The target is a STAS domain-containing protein.

Target sequence: MVRINTLNRCGRTVTLELMGYINKTEFDILYDCLQSHVEEGVKEVCIVANEVRSISPLLERDAIRLGQLGLTLRFQQLPSSIQRSLEIWGLEEWIDDE

Starting nanobody (VHH), numbered sequentially along the chain: EVQLVESGGGLVQPGGSLRLSCAASGVTSSHNIMGWFRQAPGKGREFVATHYSSEEVTRTNYADSVKGRFTISRDNAGNSVYLQMNSLRAEDTAVYYCLFLDLGSGSNNYHYVYWGQGTQVTVSS

Modelled complex:
Amino acid sequence: MVRINTLNRCGRTVTLELMGYINKTEFDILYDCLQSHVEEGVKEVCIVANEVRSISPLLERDAIRLGQLGLTLRFQQLPSSIQRSLEIWGLEEWIDDE
Amino acid sequence: EVQLVESGGGLVQPGGSLRLSCAASGVTSSHNIMGWFRQAPGKGREFVATHYSSEEVTRTNYADSVKGRFTISRDNAGNSVYLQMNSLRAEDTAVYYCLFLDLGSGSNNYHYVYWGQGTQVTVSS
Repeated sequence: MVRINTLNRCGRTVTLELMGYINKTEFDILYDCLQSHVEEGVKEVCIVANEVRSISPLLERDAIRLGQLGLTLRFQQLPSSIQRSLEIWGLEEWIDDE
Repeated sequence: EVQLVESGGGLVQPGGSLRLSCAASGVTSSHNIMGWFRQAPGKGREFVATHYSSEEVTRTNYADSVKGRFTISRDNAGNSVYLQMNSLRAEDTAVYYCLFLDLGSGSNNYHYVYWGQGTQVTVSS
């Protein structure tokens, strides 16, 4: 089960909370959510991810597709194991450790 | 709490048509996505089509496998979504699930992604 909660929208920046287990189905929901924000003129999305339980290792190519949306993506509070997955996938520029 | 009621599934021959309906109740935001995913036996849920709605913008999105054959639409009130499925093929056989995703601002409420119970579509000669 996945949960996506919009915490804030200010101008062209949206802050989302992402929770749960992220397999292909959950990724596709997130992708469509992000694409819908692009259609509203959003340019930056900050994803608070401290409650993400796991991300499927099969999602590397899917995660790279997020970079094609034309958004600046920042993931905050990533669990260590998931942060390592992004690093292995070459997506460390999305990690926002402050 | 959002509840989704699906209807319209059934058995149809290849080349036939079906129209799926999903009525949402308990909706508190006009800024949302409604849509359809499907699950064939032994597979995960697969994206089919979505209808994004906000105060000023609507958008539809389709999986490549259904473009030109399926059309998603929403009633004027925005609480019901429909999937017109034409030129059905055997590979369209699946349980079709309605989805509601709330894009509204700020809530401590847990479940902003809601699923229906599913409706079976079987395409067989």

Every structure and every effect on binding described here is computed, and none has been measured in an experiment.

## Mutant 1: L101N

With L101N in place, the binder is predicted to underperform the starting design, which remains the current lead. Leu101, in the binder's CDR3, rests against target Cys33. With asparagine there, the binder cannot be placed reliably on the target, so its new contacts are unknown. A polar amide is probably a poor substitute for leucine beside a largely nonpolar cysteine.

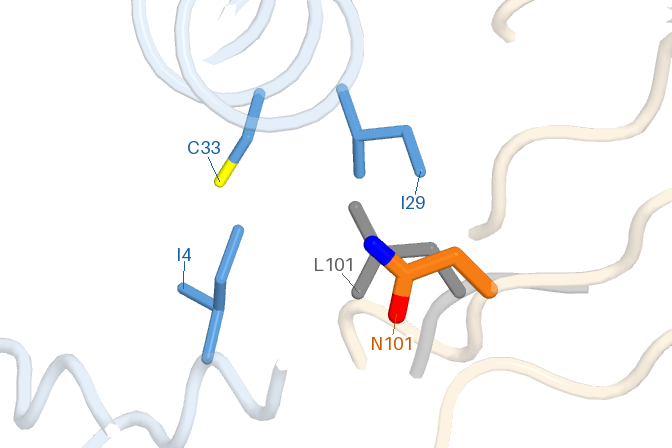
L101N, with the old side chain in gray, the new one in orange, and target Ile4, Ile29 and Cys33 in blue. Dashes in these pictures mark polar contacts in a single prediction; the discussion ignores those that don't recur across predictions.

## Mutant 2: Y52W

Introducing Y52W lowers the binder's predicted affinity, and the change is dropped. Tyr52 in CDR2 lies against target Ser36 and Glu40 and hydrogen-bonds to Glu40. The mutant gives no dependable binding geometry. Tryptophan is still aromatic, but it is bulkier and lacks the hydroxyl, which suggests that a ring alone is not enough here.

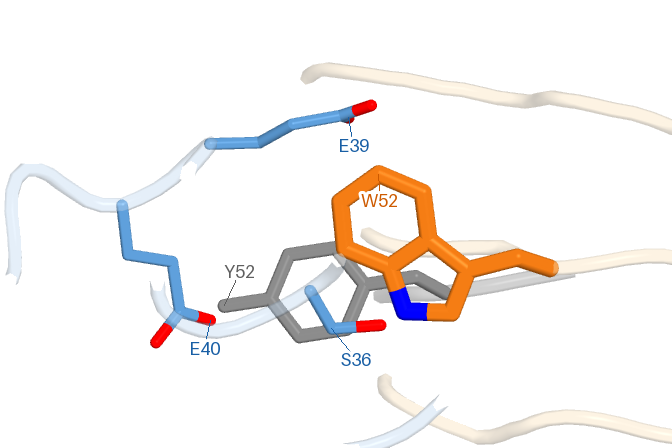
Y52W beside target Ser36, Glu39 and Glu40.

## Mutant 3: G104P

The change here is G104P, and predicted binding worsens, so glycine stays. Gly104 in CDR3 only grazes target Thr6, and the mutant's placement is uncertain, so contacts do not explain the loss. Proline restricts the backbone and may exclude a loop shape that glycine allows.

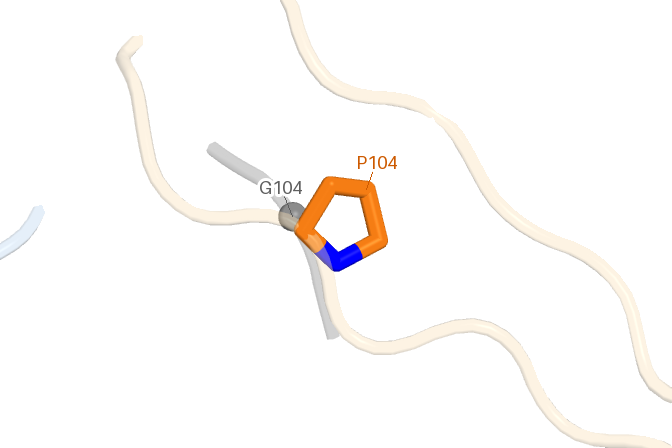
G104P, with no target residue near enough to be drawn.

## Mutant 4: V113I

Against the current lead, V113I likely loses on computed binding and is set aside. Val113 in CDR3 makes only light contact with target Val2 and Ile29. Isoleucine adds just a methylene group, yet the modelled complex becomes unreliable. Crowding is possible, but the contacts do not establish a cause.

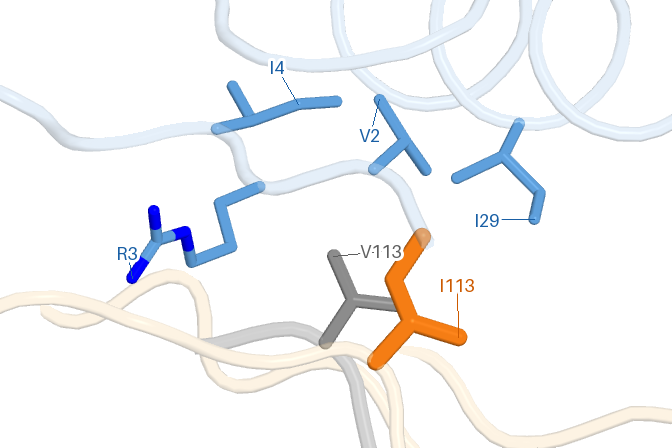
V113I with target Val2, Arg3, Ile4 and Ile29.

## Mutant 5: Y52H

With Y52H in place, the binder is expected to fall short of the current lead, and tyrosine stays. No trustworthy arrangement of the complex emerges. Histidine offers both a ring and a hydrogen-bond donor at this CDR2 position, but it is shorter than tyrosine. Taken with the tryptophan result, this suggests that reaching target Glu40 while lying against Ser36 depends on tyrosine's particular geometry.

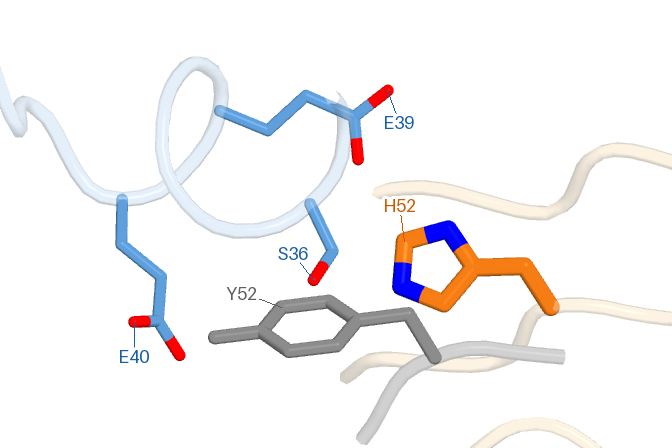
Y52H near target Ser36, Glu39 and Glu40.

## Mutant 6: Y112F

Introducing Y112F reduces modelled affinity, so it is not carried forward. Tyr112 in CDR3 sits at the edge of contact with target Ile4 and Asn5. The change removes only the hydroxyl, and the binding mode becomes uncertain. A polar group may matter here, although tyrosine shows no hydrogen bond to the target that would account for this.

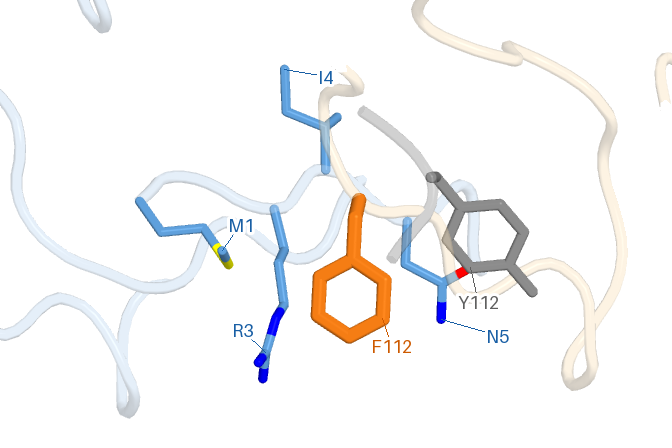
Y112F with target Met1, Arg3, Ile4 and Asn5.

## Mutant 7: L101R

For L101R, the prediction is that binding worsens, and the current lead is unchanged. A long, positively charged side chain replaces the CDR3 leucine that meets target Cys33, and the binder finds no well-defined position. The target helix carries several acidic residues, but this particular spot appears to prefer a compact nonpolar partner.

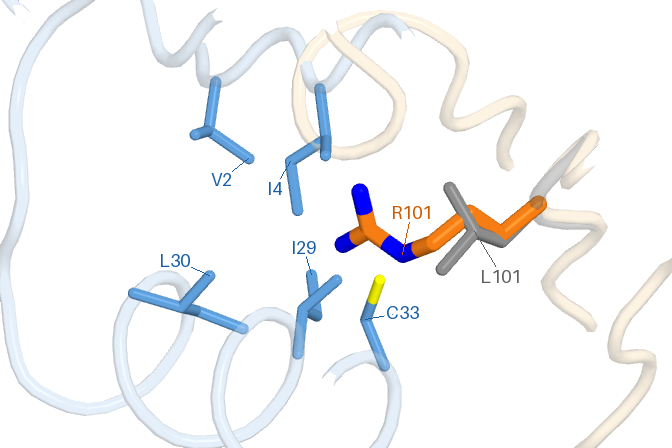
L101R laid onto the earlier design's pose, with target Val2, Ile4, Ile29, Leu30 and Cys33.

## Mutant 8: L101F

Against the current lead, L101F likely loses on predicted binding, and leucine is retained. Phenylalanine preserves the hydrophobic character of the CDR3 residue facing target Cys33, but the resulting complex is too uncertain to read. Shape seems to matter too, since a flat, rigid ring may not fit where branched leucine does.

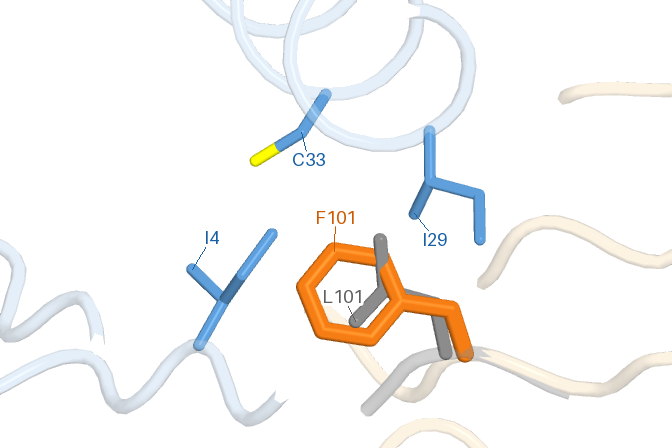
L101F beside target Ile4, Ile29 and Cys33.

## Mutant 9: H111N

With H111N in place, the binder is predicted to outperform the current lead and takes its place. His111 in CDR3 only brushes target Arg3. Asn111 makes a backbone-to-backbone hydrogen bond with target Ile4, forms a backbone hydrogen bond to Asn5 and packs against that residue. Nearby, binder Val113 settles onto target Val2. The smaller side chain may let CDR3 lie closer along the target's N-terminal strand, where main-chain groups can pair.

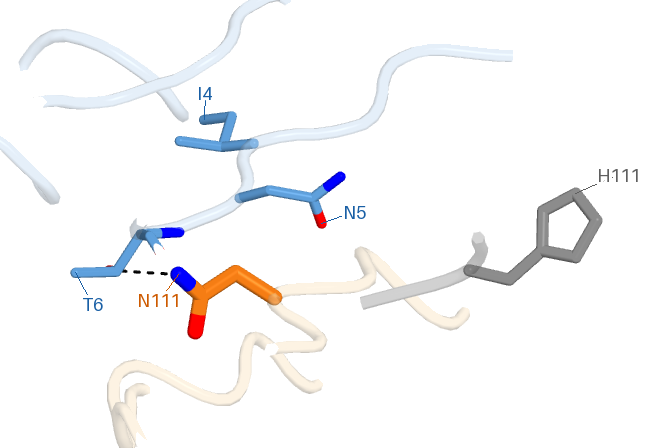
H111N, with the old binder laid onto the new pose, beside target Ile4, Asn5 and Thr6.

## Mutant 10: I33L

Introducing I33L into the H111N binder lowers its computed affinity, and isoleucine stays. Both side chains at this CDR1 position contact target Asp32. The difference appears in CDR3, where binder Leu103 loses its packing against target Cys33. Moving the side-chain branch may disturb the neighboring loop even though the local contact survives.

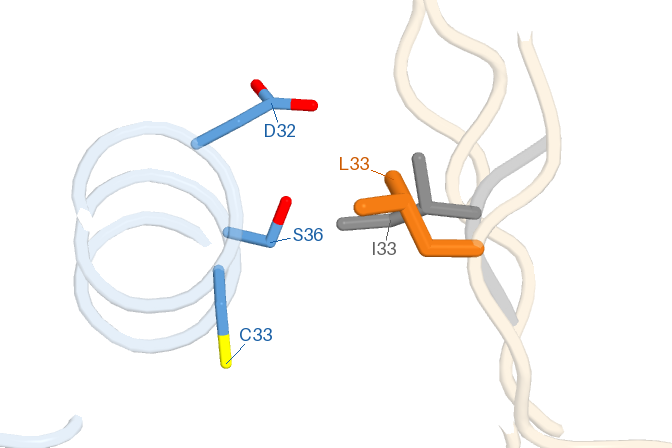
I33L with target Asp32, Cys33 and Ser36.

## Mutant 11: L101Y

The change is L101Y, and predicted binding worsens sharply, so it is discarded. Binder Leu101 packs against target Cys33, whereas the tyrosine mutant has no credible docked arrangement. Asparagine, arginine, phenylalanine and tyrosine all fare worse here, which points to a need for both leucine's aliphatic character and its size.

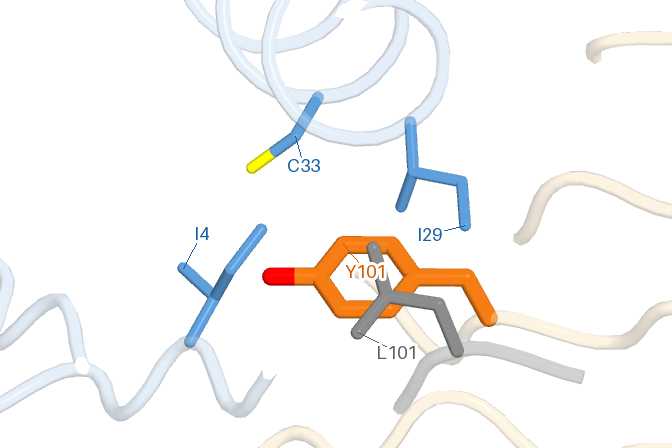
L101Y near target Ile4, Ile29 and Cys33.

## Mutant 12: E56T

Against the current lead, E56T likely wins on predicted binding, and by a wide margin. Glu56 in CDR2 holds a negative charge close to target Glu40. Thr56 is shorter, neutral and scarcely in contact with that residue, so the gain probably comes from relieving repulsion and owes little to new packing. The current lead is now E56T/H111N.

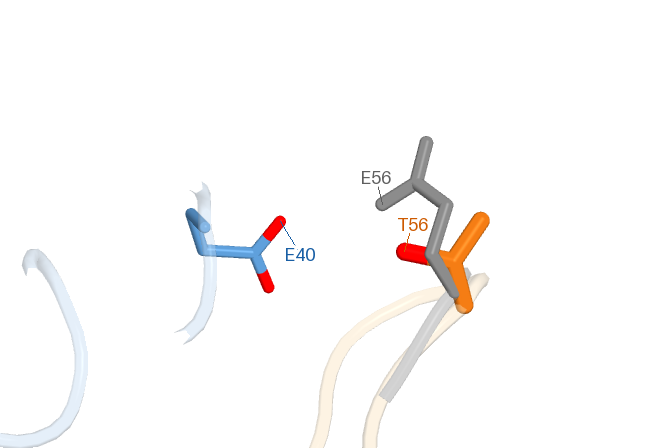
E56T beside target Glu40.

## Mutant 13: Y52K

With Y52K in place, the binder is predicted to fall far below the current lead, and the change is rejected. Lysine could in principle pair with target Glu40, but the modelled binder has no settled position. As with tryptophan and histidine, the likely problem is losing tyrosine's combination of a ring against target Ser36 and Glu40 and a well-placed hydroxyl. Opposite charge does not appear to compensate.

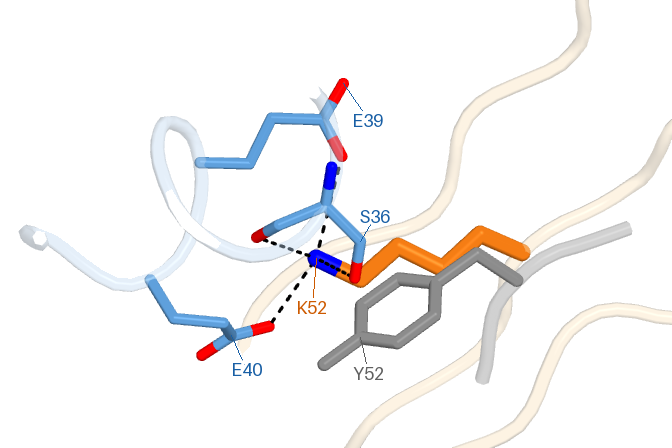
Y52K with target Ser36, Glu39 and Glu40.

## Mutant 14: V57I

Introducing V57I leaves predicted affinity about the same, so the current lead keeps valine. In that design, Val57 of CDR2 only skims target Glu39 and Glu40, while the larger Ile57 packs against both. Extra hydrocarbon contact with charged side chains apparently brings little benefit.

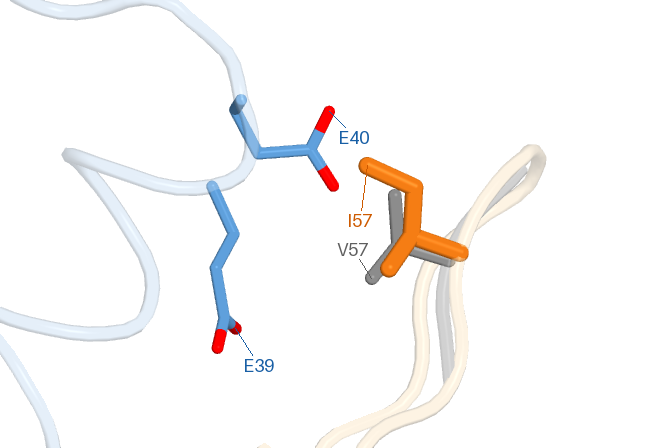
V57I beside target Glu39 and Glu40.

## Mutant 15: Y112N

For Y112N, computed binding improves, and the current lead becomes E56T/H111N/Y112N. Before the change, Tyr112 in CDR3 lies against target Arg3. Asn112 instead packs against target Ile4 and hydrogen-bonds to its backbone. A short amide may suit this strand because it offers a bond that phenylalanine's side chain cannot make and tyrosine's does not.

Other contacts shift as well. Binder Leu101 gains packing against target Cys33, and binder Asn109 gains a backbone hydrogen bond to target Arg3. In exchange, binder Arg59 loses its hydrogen bond to target Ser36, binder Asn111 its backbone pairing with target Ile4, and binder Val113 its packing against target Ile29. The improvement probably reflects this whole rearrangement.

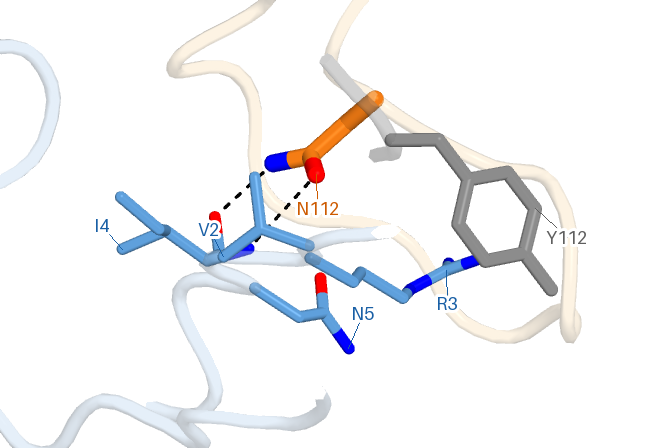
Y112N with target Val2, Arg3, Ile4 and Asn5.

## Mutant 16: S105P

Against the current lead, S105P likely wins on modelled binding and is kept. Serine and proline at this CDR3 position both make only glancing contact with target Thr6, and the differences lie further along the loop. Binder Ser107 gains a backbone hydrogen bond to target Asn5, and binder Tyr110 packs against the same residue. Binder Asn109 trades its backbone hydrogen bond to target Arg3 for one to Glu17. Proline may favor a loop shape that presents these neighbors to the target's strands.

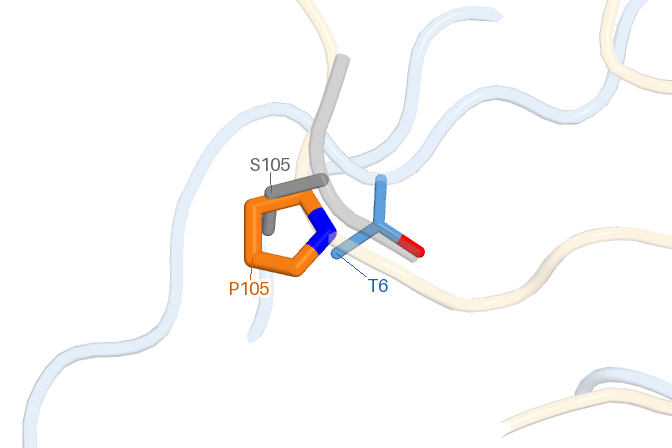
S105P beside target Thr6.

## What the target wants from a binder

The best design overall is E56T/S105P/H111N/Y112N. It is predicted to bind far better than the starting nanobody, and its interface is modelled with confidence.

Final sequence: EVQLVESGGGLVQPGGSLRLSCAASGVTSSHNIMGWFRQAPGKGREFVATHYSSETVTRTNYADSVKGRFTISRDNAGNSVYLQMNSLRAEDTAVYYCLFLDLGPGSNNYNNVYWGQGTQVTVSS

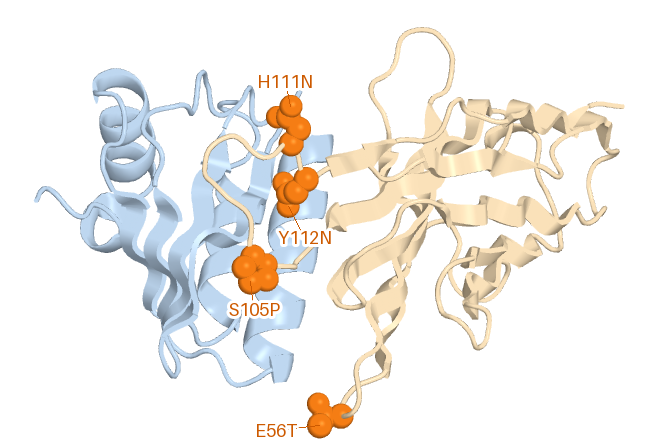
The whole final complex, with the target in pale blue, the binder in pale orange and the side chains of E56T/S105P/H111N/Y112N as orange spheres.

Along the target helix, the predictions favor hydrophobic side chains over Thr25, Ile29 and Cys33, supplied by binder Phe37, Leu99, Leu101, Leu103 and Trp115. Position 101 does best with leucine, ahead of the polar, charged and aromatic replacements tried. Target Asp32 takes hydrogen bonds from binder Thr50 and Asn61 and a salt bridge from binder Arg59, which also pairs with target Glu39. Near target Glu40, the favored binder residues are tyrosine at 52 and serine at 54 for hydrogen bonding, with a neutral threonine at 56.

Along the target's N-terminal strand, the predictions favor a CDR3 that hydrogen-bonds to both backbone and side chains. Small polar asparagines suit binder positions 111 and 112, binder Gly106 pairs with the backbone of target Thr6, and the loop does best with glycine at 104 and proline at 105.

The predictions argue against a negative charge at binder position 56, proline at 104, and tryptophan, histidine or lysine in place of Tyr52. They also caution against treating similar side chains as interchangeable, since the binder fares better with isoleucine than leucine at 33, and with valine than isoleucine at 113.